# Side-chain replacements in a nanobody against dihydrofolate reductase

The target is dihydrofolate reductase from Verrucomicrobiota, an enzyme that reduces dihydrofolate to tetrahydrofolate. The nanobody's site spans helices and loops, mixing hydrophobic residues with charged ones.

Target sequence: MSFSLKAIAATSLDRVIGKDGDLPWRLPDDLKWFKKITSGHTIFMGRKTWDSLRRPLPNRRNVVLSRTMKAVEGMEVIRSLKELETIGLSGDVFVIGGGELYEQLLAQCGELYLTTVLRKVPDGDAFFPEYEHLFDSKEKLAETKDFILQRWVRKTLDS

Starting nanobody: QLQLVESGGGLVQPGGSLRLSCEASGFKVRYNTIGWYRQAPGKQRELVAFITNEGSTNYADSVKGRFTISRDNAKNTVYLQMNSLRPEDTAIYYCAKLNMFDDEVLPEAFNEWGKGTPVTVSS

Backbone model:
């Protein structure tokens, strides 16, 4: 592949990544890490995640998976996952959500940047898949009272 | 189904006061940055004030000392108290929510908007 597929996410202790298209937290220091990690690269998202954003994030190539959406200025729409290989991607491509895309693509990601938000959200409706078995090592990038950010790395999934 | 509904606008004399309300549904104001914008006829929409999820507040220079943003998490509502009103404060006032991916408060980063409440300051 001409690009490196990665994932970046924030999840609660019980693996919630959202409720009704929004987050039950806001962690500005984590958002600074998100911006630092993804700037200059490609971000890839589903339609529901785009609907929560509604504008392209600056200094990043914005790609949205949708069968029906029309592209707007500053972003690209693909109709199927196969098109990731045909639109001239290079460098790092970060899957940024939602839960369906993480479920479909996480096993193909060489790296996962995961923020664990140090609370439970028992009424969440979007979840991050089980992930630890997919990766060989991890390193802590940041820790605050509210979250721990770790970089998970996959060298091989073959057993 | 995120929604923001403004109320409390109206006609007021110069030097008067109004309190605007922005009631949110489908999300919690306590976890979000909420801003008030205004747009006068023929002008661009401008940021007036915002309150962060941590409770920090910020104001445009033109309203500092006269306007106060606050919130009531139990009512899921953000307020704008507008004192010492001037004719140049005449505008439609909009409540807006910052998108979940932006770490900075920029006008283009707000992605959910109310329909607005008109404020007219006139003698």

All structures and binding effects are computed, not measured. Residues are numbered sequentially along each chain, not by an antibody scheme, and belong to the nanobody unless assigned to the target. Each design is built on and compared with the baseline, the best design so far.

## Phe27→Tyr, Asn99→Tyr and Phe101→Leu

In CDR1, Phe27 rests against target Asp22. In CDR3, Asn99 makes only glancing contact, while Phe101 sits in a pocket formed by target Phe34, Thr49, Leu53, Leu57 and Ile96. The replacements are predicted to be harmful. No reliable pose emerges; leucine may underfill the pocket, but its effect is not isolated.

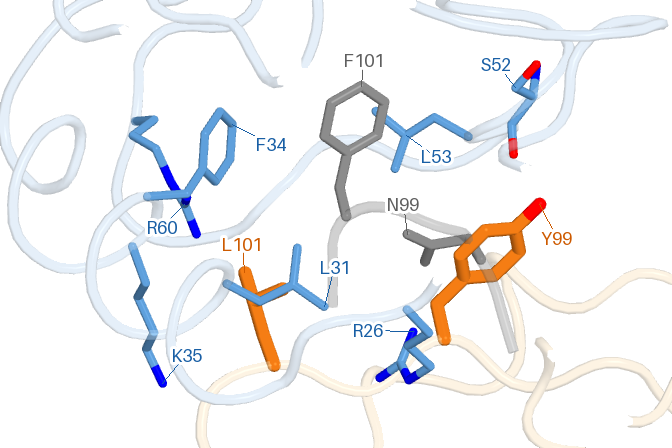
Phe101→Leu and Asn99→Tyr overlaid on the baseline pose near target Arg26, Phe34 and Leu53, with old side chains gray, new ones orange and target residues blue. Only one of the repeated predictions is pictured each time, with dashes for its possible hydrogen bonds; the text goes by what most predictions agree on, which may be fewer bonds.

## Tyr31→Trp, Glu108→Tyr and Ala109→Tyr

Tyr31 in CDR1 lies against target Pro24 and Trp25. In CDR3, the Glu108 backbone hydrogen-bonds to target Arg55, which Ala109 grazes. The result is a predicted loss. The complex cannot be modelled confidently, perhaps because three larger rings crowd the interface.

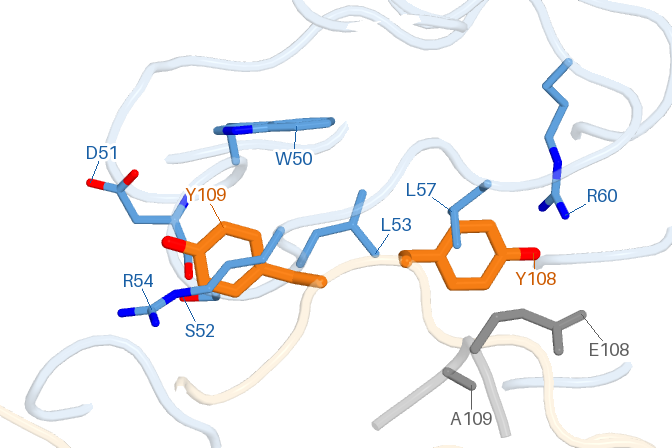
Glu108→Tyr and Ala109→Tyr overlaid on the baseline pose near target Leu53 and Arg54.

## Asn53→Asp, Glu54→Arg and Phe101→Arg

In CDR2, Asn53 contacts target Arg26 and hydrogen-bonds to its backbone, while Glu54 skims target Pro28. Replacing both, along with the pocket's Phe101, is predicted to be damaging. The pose is uncertain; burying arginine's charge among hydrophobic residues is one plausible cost.

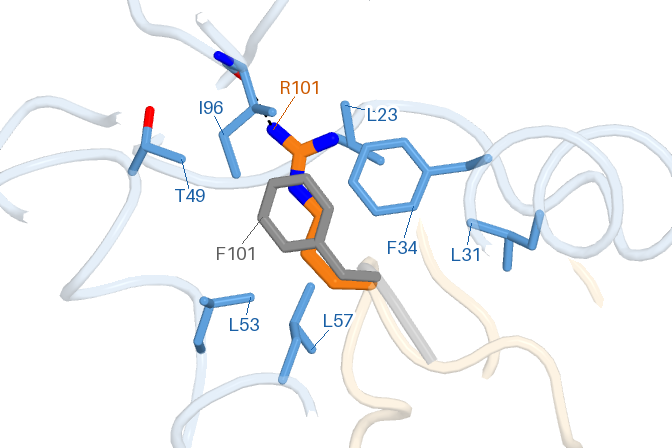
Phe101→Arg among target Phe34, Leu53 and Ile96.

## Phe101→Tyr and Glu112→Asp

Phe101 occupies the pocket, and Glu112 in CDR3 forms a salt bridge with target Arg54. The pair of replacements is predicted to be harmful. Without a dependable pose, a buried hydroxyl and a shortened acidic side chain both remain possible causes.

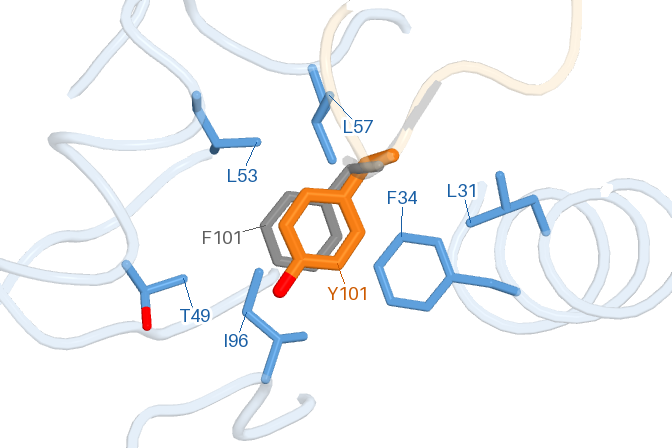
Phe101→Tyr among target Phe34, Thr49 and Ile96.

## Thr33→Val

Thr33 in CDR1 scarcely reaches target Arg26. Its replacement is predicted to be helpful and enters the baseline. Val33 packs against that arginine, although Lys97 loses its salt bridge with target Asp22. Exchanging a hydroxyl for a methyl probably suits the arginine's aliphatic stem.

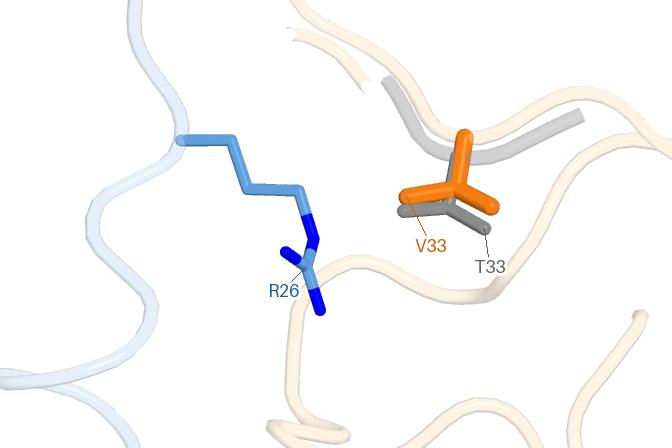
Thr33→Val beside target Arg26.

## Met100→Arg, Glu108→Ser and Glu112→Tyr

Met100 in CDR3 touches target Leu23 and Ser52, the Glu108 backbone bonds to target Arg55, and Glu112 pairs with target Arg54. The design is a predicted gain, and all three replacements carry forward.

Arg100 keeps the packing and adds a hydrogen bond to target Ser52, while Ser108 retains the backbone bond. Tyr112 trades the salt bridge for packing against target Arg54 and a hydrogen bond to the target Asp51 backbone. Either new bond may contribute.

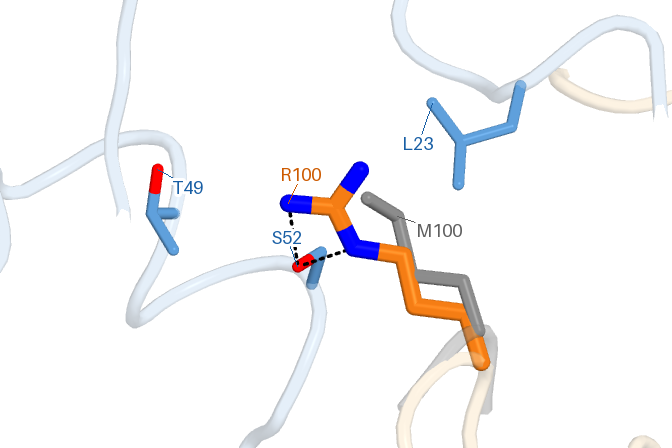
Met100→Arg beside target Leu23, Thr49 and Ser52.

## Asn32→His and Ser108→Met

Asn32 in CDR1 brushes target Asp22, and Ser108 bonds through its backbone to target Arg55. The replacements are predicted to be severely damaging. No reliable pose results, and these modest contacts do not explain so large a loss.

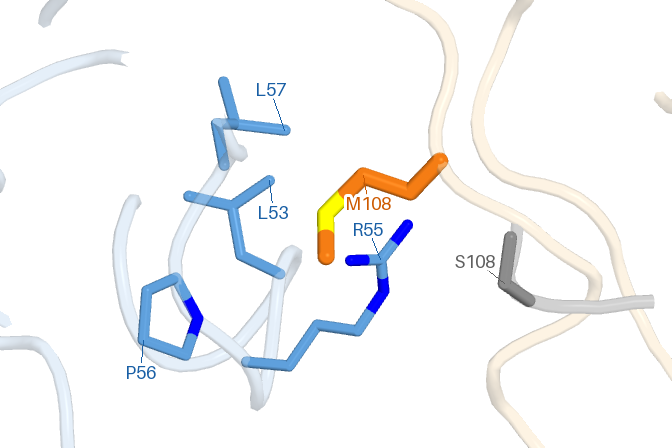
Ser108→Met overlaid on the baseline pose near target Arg55 and Pro56.

## Tyr31→Leu, Asp103→Glu and Tyr112→Phe

Tyr31 contacts target Pro24 and Trp25, and Tyr112 engages target Asp51 and Arg54. Asp103 in CDR3 lies against target Leu31 and Lys32 and forms a salt bridge with target Lys35. The outcome is a predicted loss.

Glu103 keeps those contacts and adds a backbone hydrogen bond to target Arg26. However, the nanobody's Leu31 misses target Trp25, Phe112 lacks the bond to target Asp51, and Phe27 leaves target Asp22. These losses probably outweigh the addition.

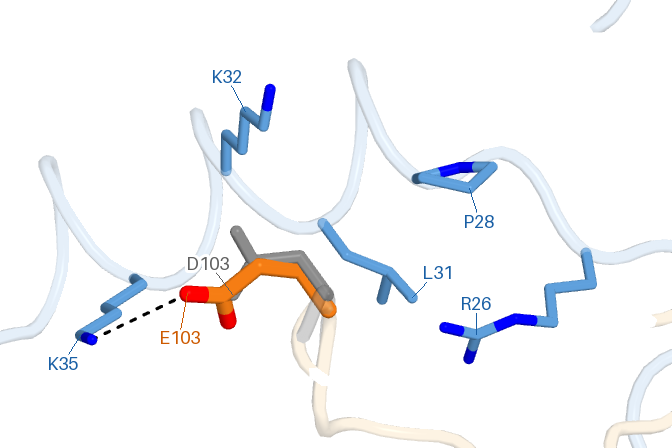
Asp103→Glu beside target Arg26, Lys32 and Lys35.

## Asp103→Asn and Tyr112→Glu

Asp103 pairs with target Lys35, while Tyr112 contacts target Asp51 and Arg54. The replacements are predicted to be advantageous, and both join the baseline.

Asn103 gives up target Lys32 and Lys35, but hydrogen-bonds to target Arg26 and the target Pro28 backbone, and packs against target Pro28 and Leu31. Glu112 restores the original salt bridge. Ser108 loses its bond to target Arg55, and Asn111 loses one to the target Leu53 backbone. Unlike a carboxylate, an amide can donate a hydrogen bond to a backbone carbonyl, which may help, though neither replacement is tested alone.

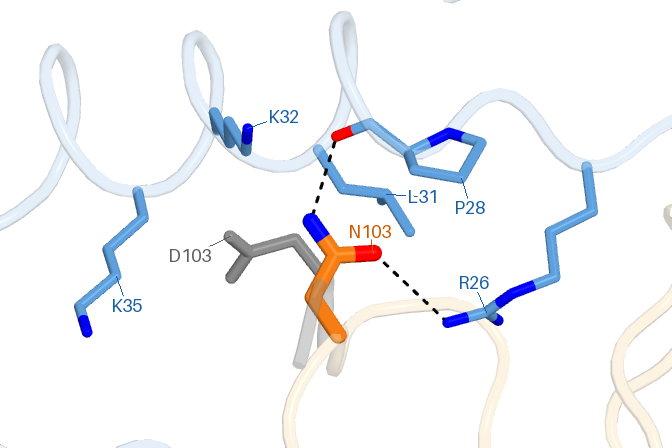
Asp103→Asn beside target Arg26, Pro28 and Leu31.

## Phe101→Met

Phe101 remains lodged among target Phe34, Thr49, Leu53, Leu57 and Ile96. This single replacement brings a large predicted loss. The pose is unresolved, but since methionine is also hydrophobic, the pocket probably favors the shape and rigidity of a ring.

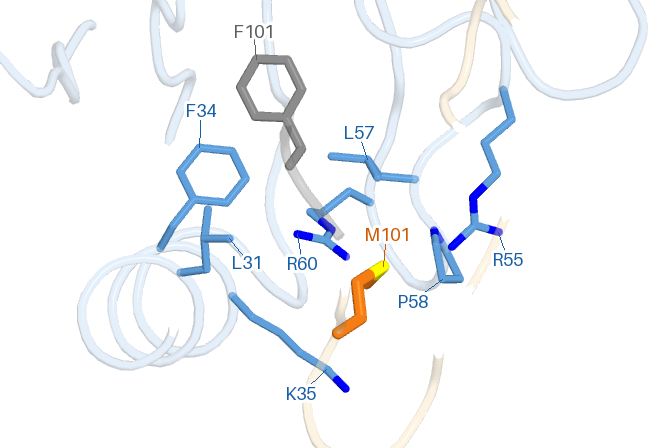
Phe101→Met overlaid on the baseline pose near target Phe34 and Leu57.

## Tyr31→Val, Asn103→Tyr and Ala109→Gln

Tyr31 now touches target Pro24, Trp25 and Arg119, hydrogen-bonding to the last. Asn103 bonds to target Arg26 and Pro28, and Ala109 grazes target Arg55. The combination is predicted to be very harmful. No trustworthy pose emerges; disrupted hydrogen bonds at positions 31 and 103 could contribute.

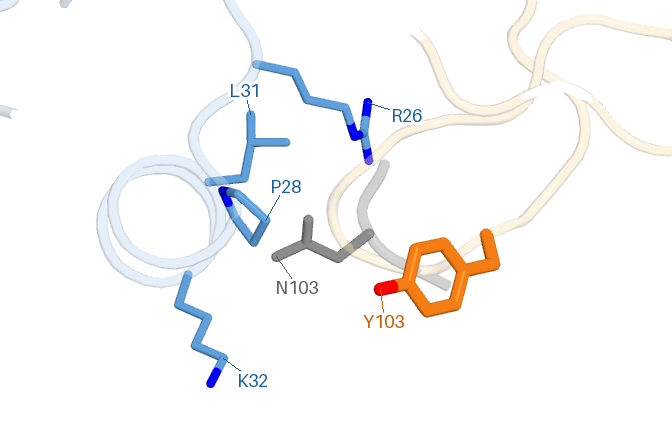
Asn103→Tyr overlaid on the baseline pose near target Arg26 and Pro28.

## Asn32→Ser and Phe101→Tyr

Asn32 lightly contacts target Asp22, and Phe101 fills the pocket. The predicted loss is large. Ser32 makes no stable contact, Tyr101 retains only target Leu53 and Leu57, and Arg100 stops packing against target Ser52. The hydroxyl may keep the ring from seating fully.

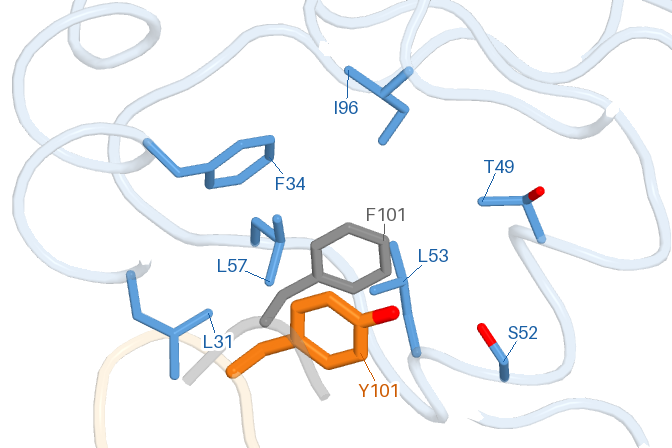
Phe101→Tyr with target Phe34, Leu53 and Leu57.

## Tyr31→Trp and Phe101→Leu

Tyr31 meets target Pro24, Trp25 and Arg119, while Phe101 holds the pocket. Replacing both is predicted to be highly damaging. The complex is too uncertain to interpret, but tryptophan lacks tyrosine's hydroxyl and leucine offers less surface than phenylalanine, so both could matter.

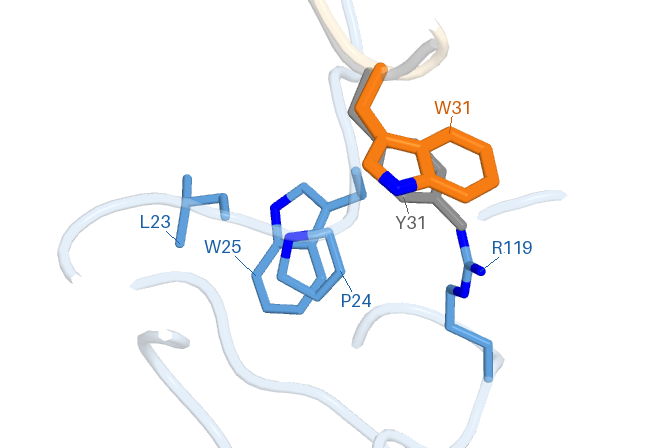
Tyr31→Trp overlaid on the baseline pose near target Pro24, Trp25 and Arg119.

## Val33→Tyr, Asp102→Arg and Ala109→Glu

Val33 rests on target Arg26. Asp102 in CDR3 bonds to that residue through its backbone and forms a salt bridge with target Arg55, which Ala109 skims. The design is a large predicted loss. It has no dependable pose; Arg102 may repel the target's arginines, and Tyr33 may be too bulky.

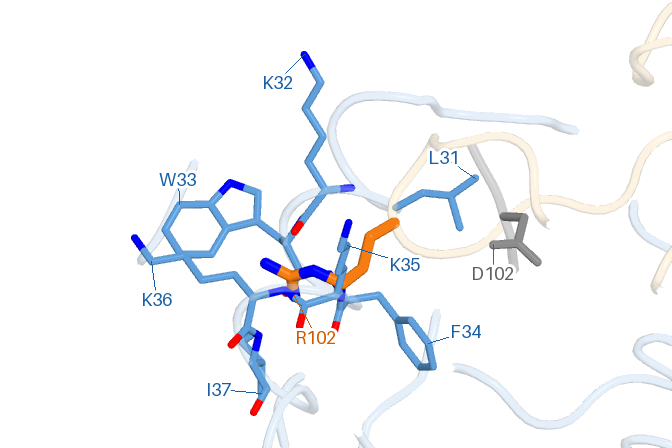
Asp102→Arg overlaid on the baseline pose near target Leu31, Lys32 and Lys35.

## Arg100→Ala and Asn111→Leu

Arg100 contacts target Leu23 and Ser52, and Asn111 in CDR3 hydrogen-bonds with target Ser52 and Arg54. The replacements are predicted to be strongly harmful. The nanobody cannot be placed reliably, possibly because neither new side chain can hydrogen-bond to target Ser52.

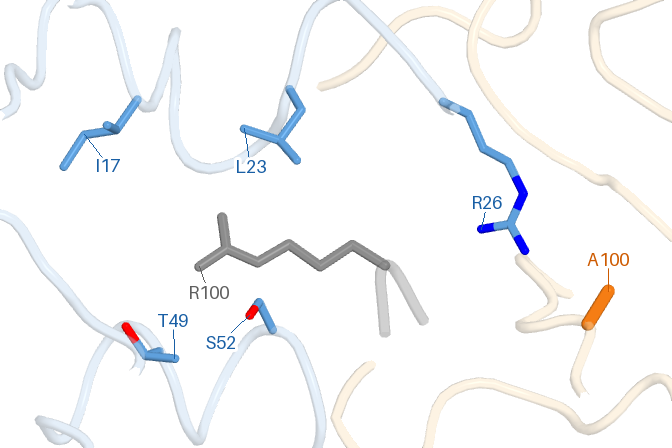
Arg100→Ala overlaid on the baseline pose near target Leu23 and Ser52.

## Phe27→Arg and Asn32→Ile

Phe27 lies against target Asp22, which Asn32 just reaches. A large predicted loss follows. Although arginine could in principle pair with that aspartate, no credible pose supports this, and the contacts leave the cause unclear.

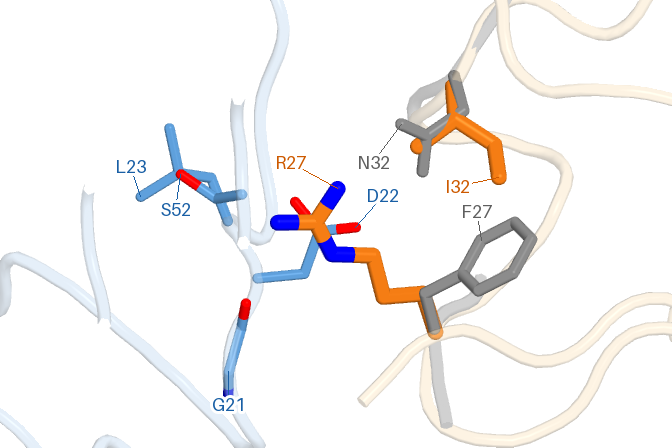
Phe27→Arg and Asn32→Ile overlaid on the baseline pose near target Asp22 and Leu23.

## Gly26→Leu, Phe101→Leu and Ser108→Ile

Gly26 in CDR1 grazes target Asp20, Ser108 grazes target Arg55, and Phe101 occupies the pocket. The combination is predicted to be very damaging. The pose is uncertain; loss of the ring is a likely contributor, given the result with methionine alone.

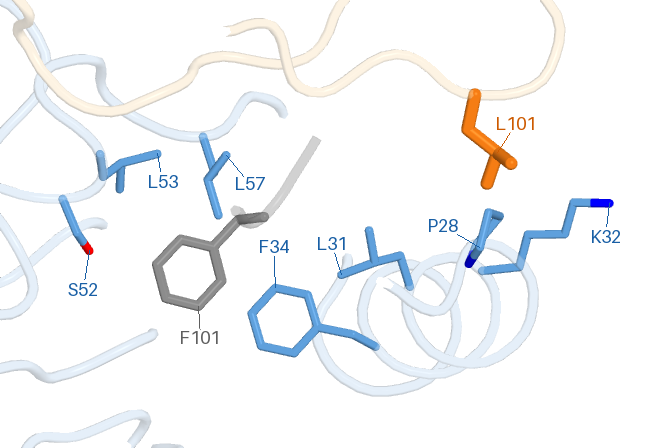
Phe101→Leu overlaid on the baseline pose near target Phe34, Leu53 and Leu57.

## Thr33→Val, Met100→Arg, Asp103→Asn and Glu108→Ser together

The best design carries these four replacements. It shows a large predicted gain over the start, and its interface is modelled with confidence.

Final nanobody: QLQLVESGGGLVQPGGSLRLSCEASGFKVRYNVIGWYRQAPGKQRELVAFITNEGSTNYADSVKGRFTISRDNAKNTVYLQMNSLRPEDTAIYYCAKLNRFDNEVLPSAFNEWGKGTPVTVSS

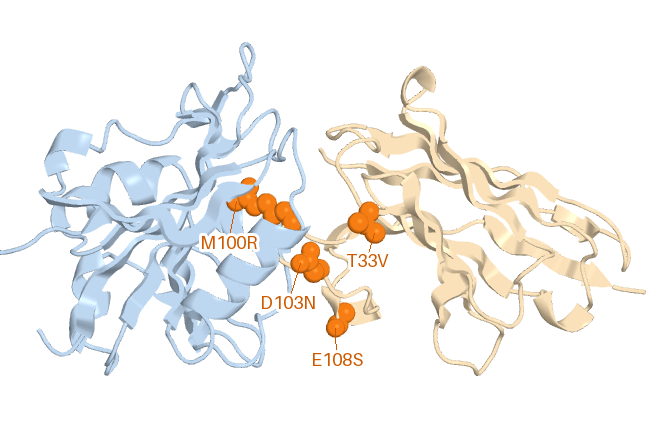
The final complex, with the target pale blue, the nanobody pale orange and side chains that differ from the start as orange spheres.

The predictions favor an interface led by CDR3, with phenylalanine at 101 in the target's hydrophobic pocket. Around it, they favor polar partners: Arg100 and Asn111 for target Ser52, a neutral amide at 103 for target Arg26 and Pro28, and acids at 102 and 112 for target Arg55 and Arg54, respectively. Outside CDR3, small, nonpolar Val33 joins Asn53 against target Arg26, while Tyr31 supplies both a ring and a hydrogen bond.

Only the preferences at 33 and 101 rest on single replacements; the others are inferred from combinations. On that evidence, the predictions argue against aliphatic, polar or charged side chains at 101, charge reversal at 102, removal of Tyr31, and bulky hydrophobic residues at 108.